Mutating a nanobody against a RelE/ParE family toxin

The target is a type II toxin-antitoxin system RelE/ParE family toxin from the PVC group: MKRKITFYETAEGASPVEKFLRKQTVQVRKAVAAGFMHIQNDTNPEHLFRKMTATDGLWEIRIKQGGNIFRLLCFFHGSELIVVASGFQKKTQKTPRQEIKTAEARKKDYFRRQAQ

The starting binder is a nanobody, numbered sequentially along its chain: QVQLVESGGGLVQPGGSLRLSCAASGFTFSNYGMGWFRQDPGKEREFVAALNSRGDSTAYADSVKGRFTISRDNAKNTLYLQMNNPKPEDTAVYYCARGIGRQVFGDQYFYDYWGQGTQVTVSS

Predicted structure:
Amino acid sequence: MKRKITFYETAEGASPVEKFLRKQTVQVRKAVAAGFMHIQNDTNPEHLFRKMTATDGLWEIRIKQGGNIFRLLCFFHGSELIVVASGFQKKTQKTPRQEIKTAEARKKDYFRRQAQ
Amino acid sequence: QVQLVESGGGLVQPGGSLRLSCAASGFTFSNYGMGWFRQDPGKEREFVAALNSRGDSTAYADSVKGRFTISRDNAKNTLYLQMNNPKPEDTAVYYCARGIGRQVFGDQYFYDYWGQGTQVTVSS
Repeated sequence: MKRKITFYETAEGASPVEKFLRKQTVQVRKAVAAGFMHIQNDTNPEHLFRKMTATDGLWEIRIKQGGNIFRLLCFFHGSELIVVASGFQKKTQKTPRQEIKTAEARKKDYFRRQAQ
Repeated sequence: QVQLVESGGGLVQPGGSLRLSCAASGFTFSNYGMGWFRQDPGKEREFVAALNSRGDSTAYADSVKGRFTISRDNAKNTLYLQMNNPKPEDTAVYYCARGIGRQVFGDQYFYDYWGQGTQVTVSS
């Protein structure tokens, strides 16, 4: 059995995560895709995909590439669908509060529109 | 069962045209972005074109811009690639692929299901 990853879209059909990834190098995109494959197959190391404490059910995907750390905030829809809400690059270990607020707002928007 | 079946390949003259089709089944076609890729034996798979689930946002490889047009008919669960003015370097096996979400992706790594491929040969 496996999980599936998809990207959050705004009501207008835009995908912030897709736009973020399009700006990165091909090496970064390959590394992100490899991490996604591990998560979908449930073969990822724990540090790659972790539940975030003190958030409204967010998880973090951490991808290292070229001495940089790329972080994707995501949430579950049910037990088998993972929705990636935001992506960013920071040199610090701490996820900025604003990135958490953005991802939580997108999670709320996602489920509001699913219920309709 | 997700299935993608390409058709419409064959031999075409330079400067002519050819239209590829990809019949999709086993999933809600209108919820997914789709793409066309191509590959020669012994080479890496190359992005050709992609479009989002609605068909209103597209991307093309530079080598095919202005010559190829990607489109979809969500009522028929079919993806198309119109190949105008093909060149010998367009000779390849062409693959239809389903994206992991609704968006346009230019990287094969964000596609989770693939067709068997259809051969296109452009005479030199």

All structures and binding outcomes here are computed predictions, not laboratory measurements.

Is predicted binding better after Q103T and F105V, or not? In the binder's CDR3 loop, Gln103 hydrogen bonds to the target's Glu9 and Phe7 backbone, while Phe105 rests against Phe7 and Glu18. Not better; it is about unchanged, so the starting design remains the parent. Both smaller residues give up contacts but still reach Phe7, and a new backbone hydrogen bond to the target's Thr6 may compensate.

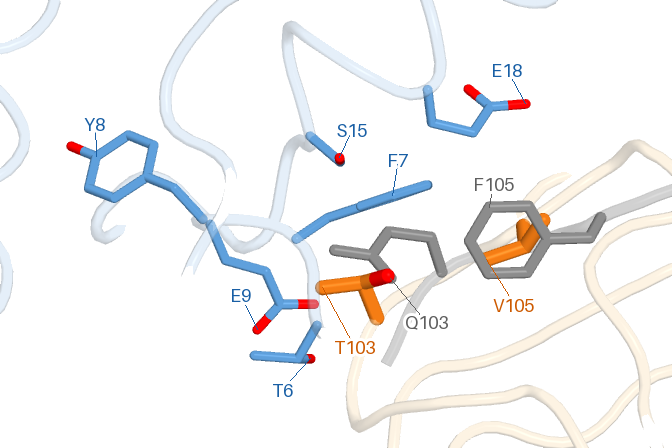
Q103T and F105V near Phe7, Glu9 and Glu18, with old side chains gray, new ones orange and target residues blue. These views use one predicted model apiece and draw its polar contacts as dashes; some don't hold up in repeat predictions, and the text doesn't count them.

Does R102P, which removes a CDR3 salt bridge to the target's Glu9, weaken or strengthen binding? Neither; the prediction is steady, and the parent stays. Proline only grazes Thr6 and Glu9, suggesting that the salt bridge contributes little.

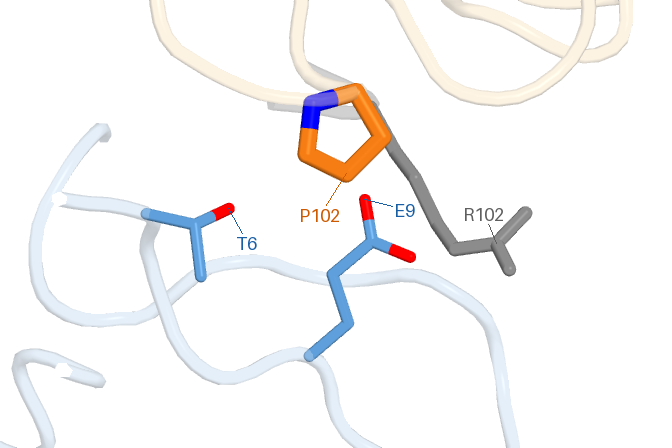
R102P beside the target's Thr6 and Glu9.

Is D56G likely to gain or lose affinity? Asp56, in CDR2, has no lasting contact with the target. Likely neither; predicted affinity holds, and the mutation is left behind. Glycine makes no steady contact either.

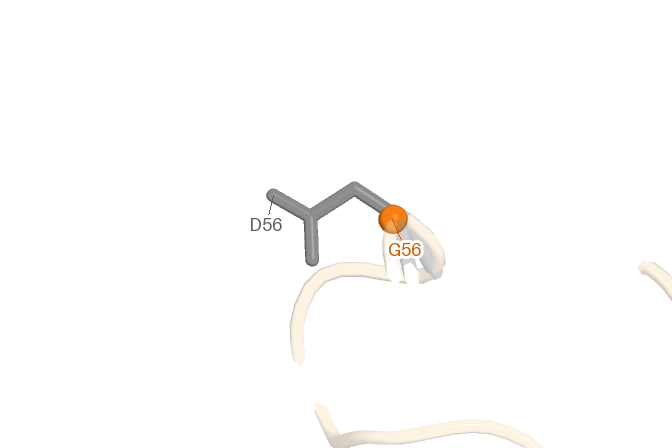
D56G, with the old binder overlaid on the new pose and no target residue close enough to draw.

Do R102Y and G106W make a gain-of-affinity pair? Arg102 pairs with the target's Glu9, while Gly106, also in CDR3, has no steady partner. Yes, predicted affinity improves greatly, and this becomes the parent. The pose shifts, placing Tyr102 against the target's Lys4, Thr6 and Leu81. Trp106 lies along the helical residues Glu18, Arg22 and Arg29, hydrogen bonding to Glu18. Both rings probably bury useful surface, though this step cannot divide the credit.

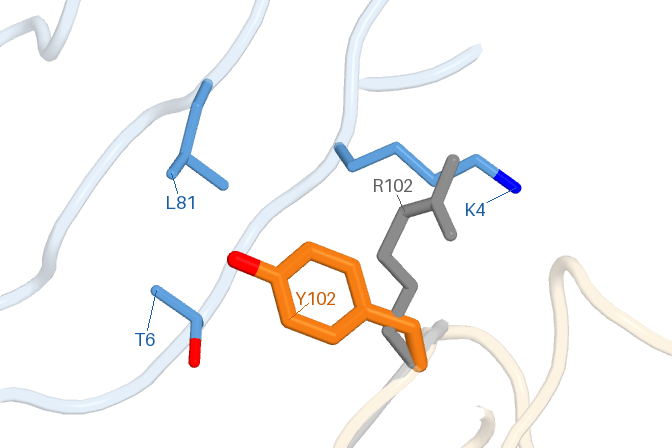
R102Y near the target's Lys4, Thr6 and Leu81, with the old binder overlaid on the new pose.

Should D56S with G101S be considered a gain-of-binding variant? Asp56 has no steady target contact, and Gly101 in CDR3 just brushes the target's Gln40. Yes, it gains binding in the model, and both mutations carry forward. Ser101 hydrogen bonds to the backbone of Ile5, in a target strand, while Ser56 stays out of contact. That bond is the likelier explanation, but neither mutation is tested alone.

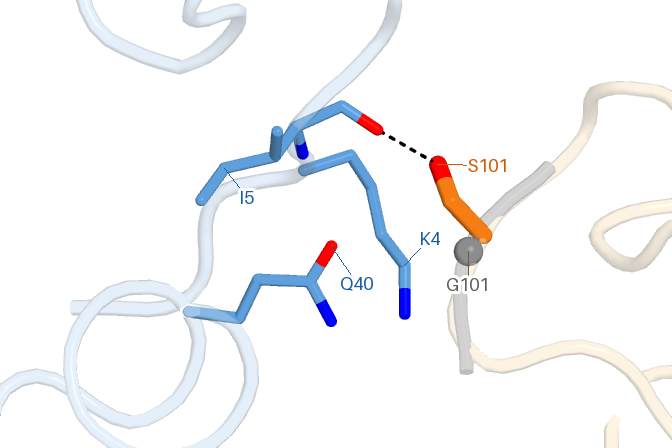
G101S among the target's Lys4, Ile5 and Gln40.

Is binding better after F110L, or not? Phe110, in CDR3, sits against the target's hydrophobic Leu21, Val32, Ala33 and Phe36. Better, yes, by prediction, giving a new parent. Leu110 touches Phe7, Ala33 and Phe36, and the binder's Trp106 and Tyr109 pick up Leu21 and Arg29 respectively. A smaller, still oily side chain may let the whole loop settle more snugly.

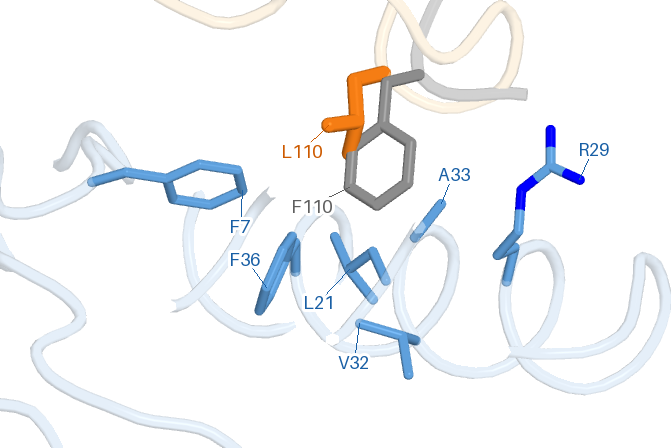
F110L beside the target's Phe7, Leu21, Ala33 and Phe36.

Does S101N weaken or strengthen binding? Ser101 supplies the hydrogen bond to the target's Ile5 backbone. It weakens predicted binding and is dropped. Asparagine keeps the bond, but the binder's Ile100 loses Phe36 and Met37, and Trp106 loses Leu21. The extra bulk probably nudges the loop out of place.

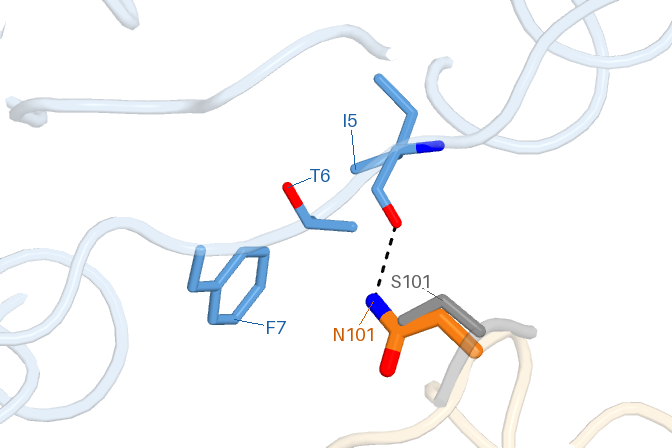
S101N next to the target's Ile5, Thr6 and Phe7.

Is a variant with I100V and D107Y likely to gain or lose affinity? Within CDR3, Ile100 touches the target's Phe36 and Met37, and Asp107 forms a salt bridge with Arg29. Likely to lose a great deal, so the parent stands. The model finds no reliable pose, leaving no contacts to interpret. Shortening the hydrophobic side chain, removing the charge or both could be responsible.

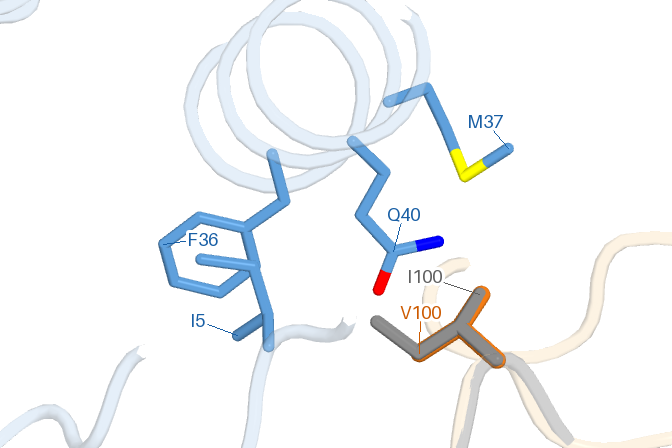
I100V near the target's Phe36 and Met37, with the variant overlaid on the parent's pose.

Is Y102L a gain-of-affinity substitution? In the current parent, Tyr102 both leans on the target's Thr6 and hydrogen bonds to it. No, it reduces predicted affinity and is discarded. Leucine still touches Thr6, but has neither a flat ring nor a polar group, and either absence could matter.

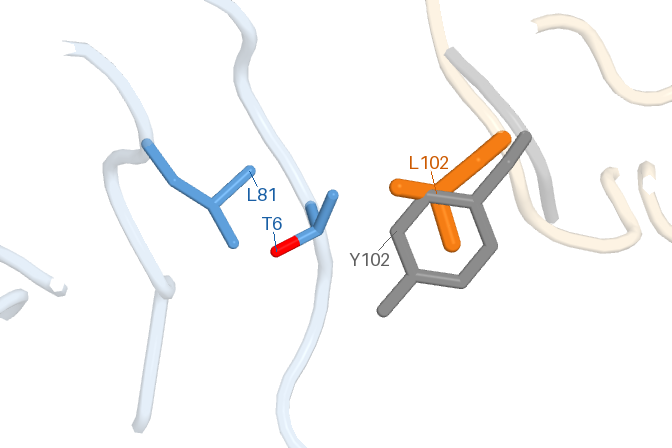
Y102L with the target's Thr6 and Leu81.

Should Q103H with W106V be considered a gain-of-binding variant? Gln103 hydrogen bonds to the target's Thr6, Glu9 and Phe7 backbone, and Trp106 covers Glu18, Leu21, Arg22 and Arg29. No, it loses binding in the model, and neither mutation is kept. His103 retains only the bond to Thr6, and Val106 reaches only Glu18, so either change could explain the decline.

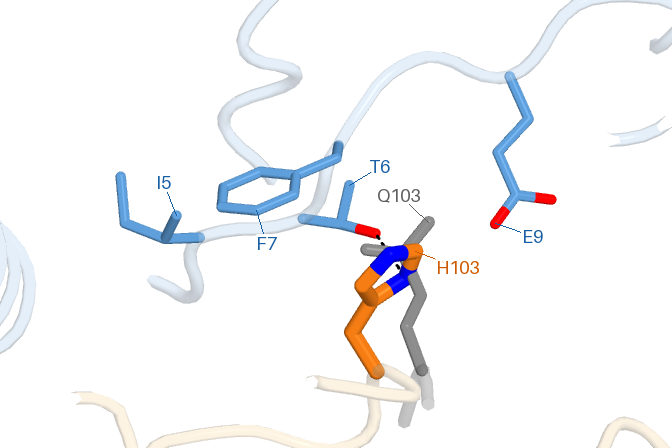
Q103H beside the target's Thr6, Phe7 and Glu9.

Is binding better after D107P, or not? Asp107 is the partner of the target's Arg29. It is predicted to be far worse, and the parent stays. No trustworthy pose emerges. Proline removes the negative charge and also constrains the backbone, so the cause may be more than the salt bridge.

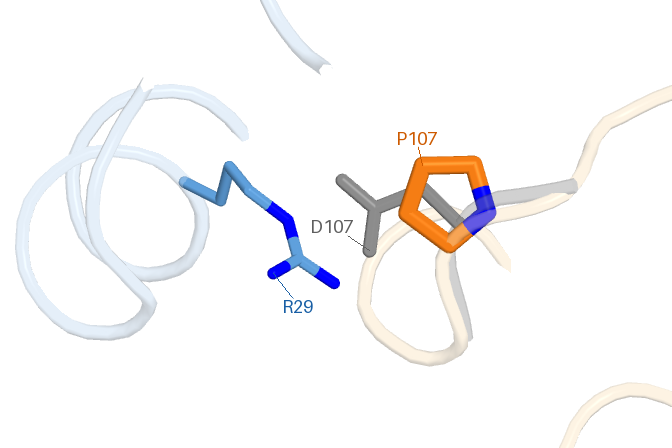
D107P near the target's Arg29, with the variant overlaid on the parent's pose.

Do D107I and D112N weaken or strengthen binding? Asp107 pairs with the target's Arg29, and Asp112, later in CDR3, touches Met37. They weaken predicted binding sharply and are set aside. Asn112 keeps its contact, while Ile107 lies against Glu18, Leu21, Arg22 and Arg29, and the binder's Trp106 loses Leu21 and Arg29. Isoleucine may be displacing the tryptophan as well as removing the salt bridge, though the second lost charge could contribute.

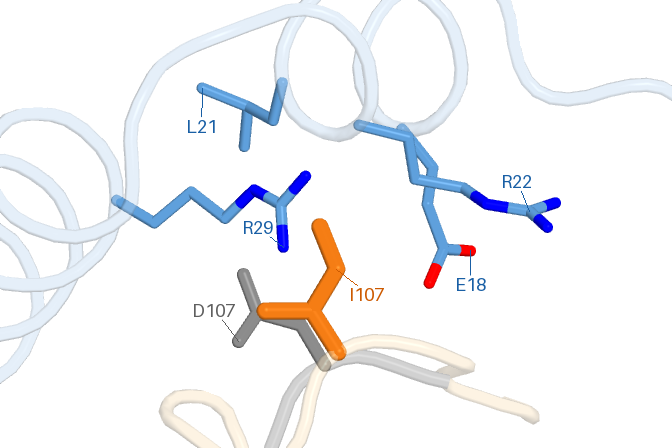
D107I among the target's Glu18, Leu21, Arg22 and Arg29.

Is W106V alone likely to gain or lose affinity? Trp106 spans the target's Glu18, Leu21, Arg22 and Arg29. Likely to lose heavily, so tryptophan stays. Val106 manages only a backbone hydrogen bond to Glu18, and the binder's Leu110 slips off Ala33. Valine seems too small to cover this helical surface, although the contacts do not explain why it fares better alongside Q103H.

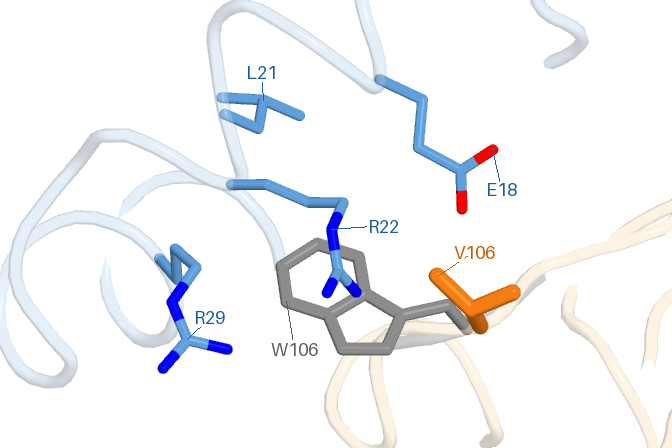
W106V facing the target's Glu18, Leu21, Arg22 and Arg29.

Do Y32F and L110V make a gain-of-affinity pair? Tyr32, in CDR1, touches and hydrogen bonds to the target's Lys4, while Leu110 nestles against Phe7, Ala33 and Phe36. No, predicted affinity falls steeply, and both are dropped. The model cannot place this variant with confidence. Losing the hydroxyl and shortening the leucine are both plausible causes.

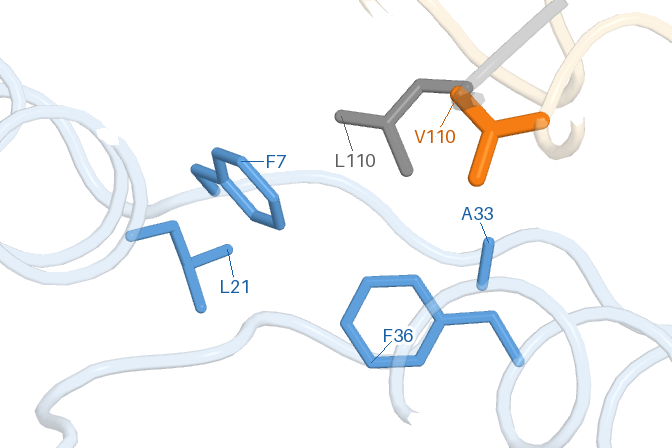
L110V near the target's Phe7, Ala33 and Phe36.

Should L110I be considered a gain-of-binding variant? It swaps the leucine touching the target's Phe7, Ala33 and Phe36 for an isomer. No, it loses much of its predicted binding, and leucine stays. Ile110 only skims Phe7, and the binder's Tyr32 loses its bond to Lys4. Shape appears decisive: isoleucine branches next to the backbone, which may keep it from reaching into the patch.

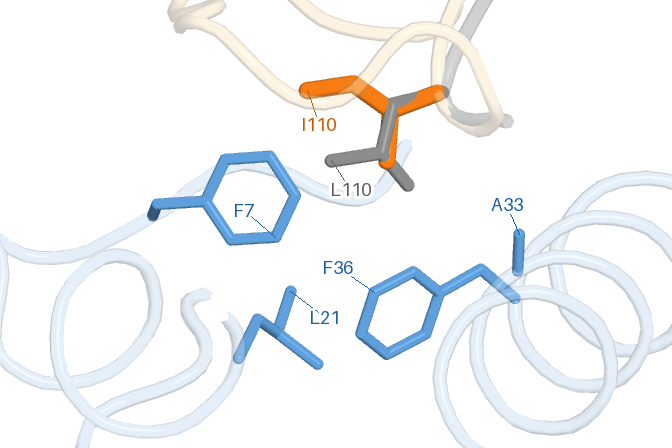
L110I beside the target's Phe7, Ala33 and Phe36.

Is binding better after W106T, or not? The tryptophan ring lies across the target's Glu18, Leu21, Arg22 and Arg29. Not better; the prediction is far worse, and the parent is retained. Thr106 hydrogen bonds to Glu18 and Arg22, but the broad contact disappears. As with valine, a small side chain apparently cannot replace the surface that tryptophan buries, even with added polar bonds.

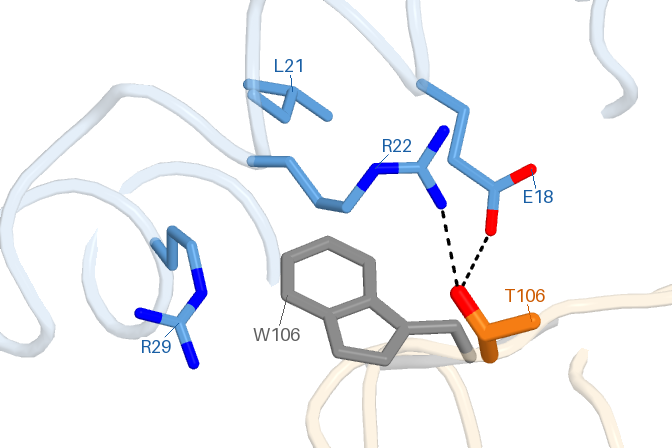
W106T facing the target's Glu18, Leu21, Arg22 and Arg29.

Do Y102V and Y109A weaken or strengthen binding? Tyr102 engages the target's Thr6, and Tyr109 in CDR3 rests on Val26, Arg29 and Lys30. They greatly weaken modelled binding and are not kept. The pose shifts, with Val102 touching Ile5 and Thr6, and Ala109 left with a backbone hydrogen bond to Arg29. Removing two rings probably costs support on both strand and helix, in unknown shares.

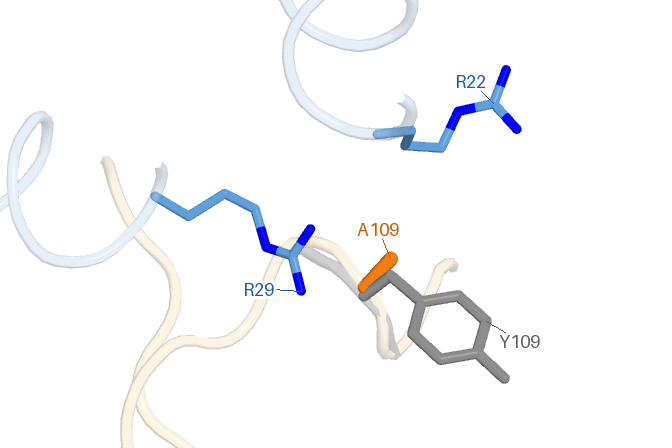
Y109A near the target's Arg22 and Arg29, with the old binder overlaid on the new pose.

Is Y102N likely to gain or lose affinity? Tyr102 offers the target's Thr6 both close contact and a hydrogen bond. Likely to lose affinity, so the parent stands. Asn102 bonds to Thr6 and the Phe7 backbone, but the pose moves, separating the binder's Tyr32 from Lys4 and Ile100 from Met37. Since leucine also falls short, the ring itself may help hold the pose.

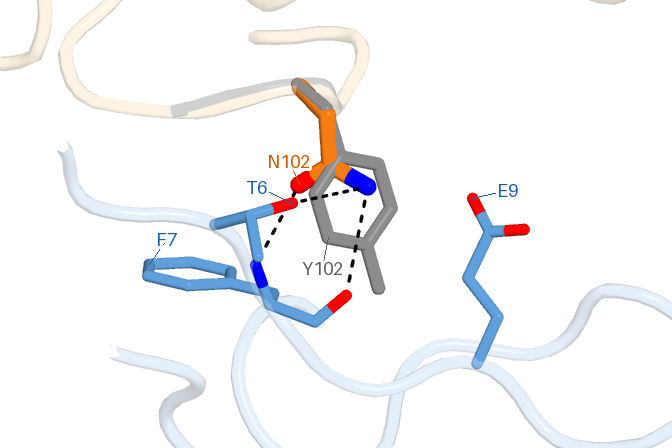
Y102N beside the target's Thr6, Phe7 and Glu9, with the old binder overlaid on the new pose.

The best design carries D56S, G101S, R102Y, G106W and F110L, and is predicted to bind far better than the start, with a confidently modelled interface: QVQLVESGGGLVQPGGSLRLSCAASGFTFSNYGMGWFRQDPGKEREFVAALNSRGSSTAYADSVKGRFTISRDNAKNTLYLQMNNPKPEDTAVYYCARGISYQVFWDQYLYDYWGQGTQVTVSS

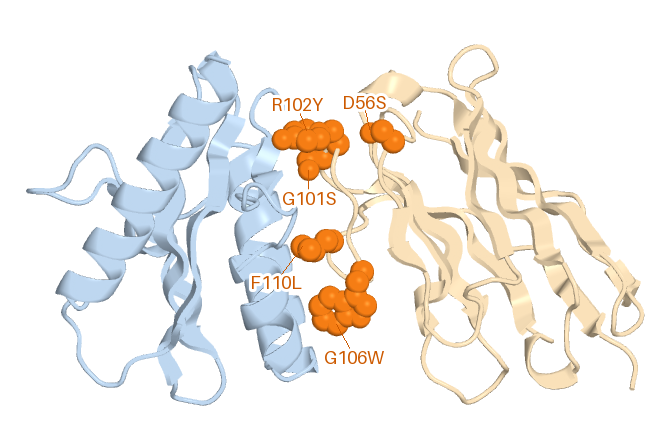
The final complex, with the target pale blue, the binder pale orange and the mutated side chains shown as orange spheres.

The predictions favor a binder whose CDR3 grips both the target's strand, from Lys4 to Phe7, and the neighboring helical surface. Along the strand, they favor a small hydrogen-bonding serine at binder position 101 and a tyrosine at 102. On the helical side, they favor a large ring at 106, where tryptophan covers Glu18, Leu21, Arg22 and Arg29, and leucine at 110 against Phe7, Ala33 and Phe36.

A negative charge facing the target's Arg29 also looks valuable, since every variant lacking the binder's Asp107 is predicted to be far worse, though none isolates the charge. The binder's Tyr32, Ile100, Gln103 and Tyr109 add support, but are only tested in paired mutations, while position 56 appears to matter little. The predictions argue against extra bulk at 101, losing the ring at 102 or 106, proline at 107 and branching next to the backbone at 110. New hydrogen bonds do not make up for a lost ring in these models.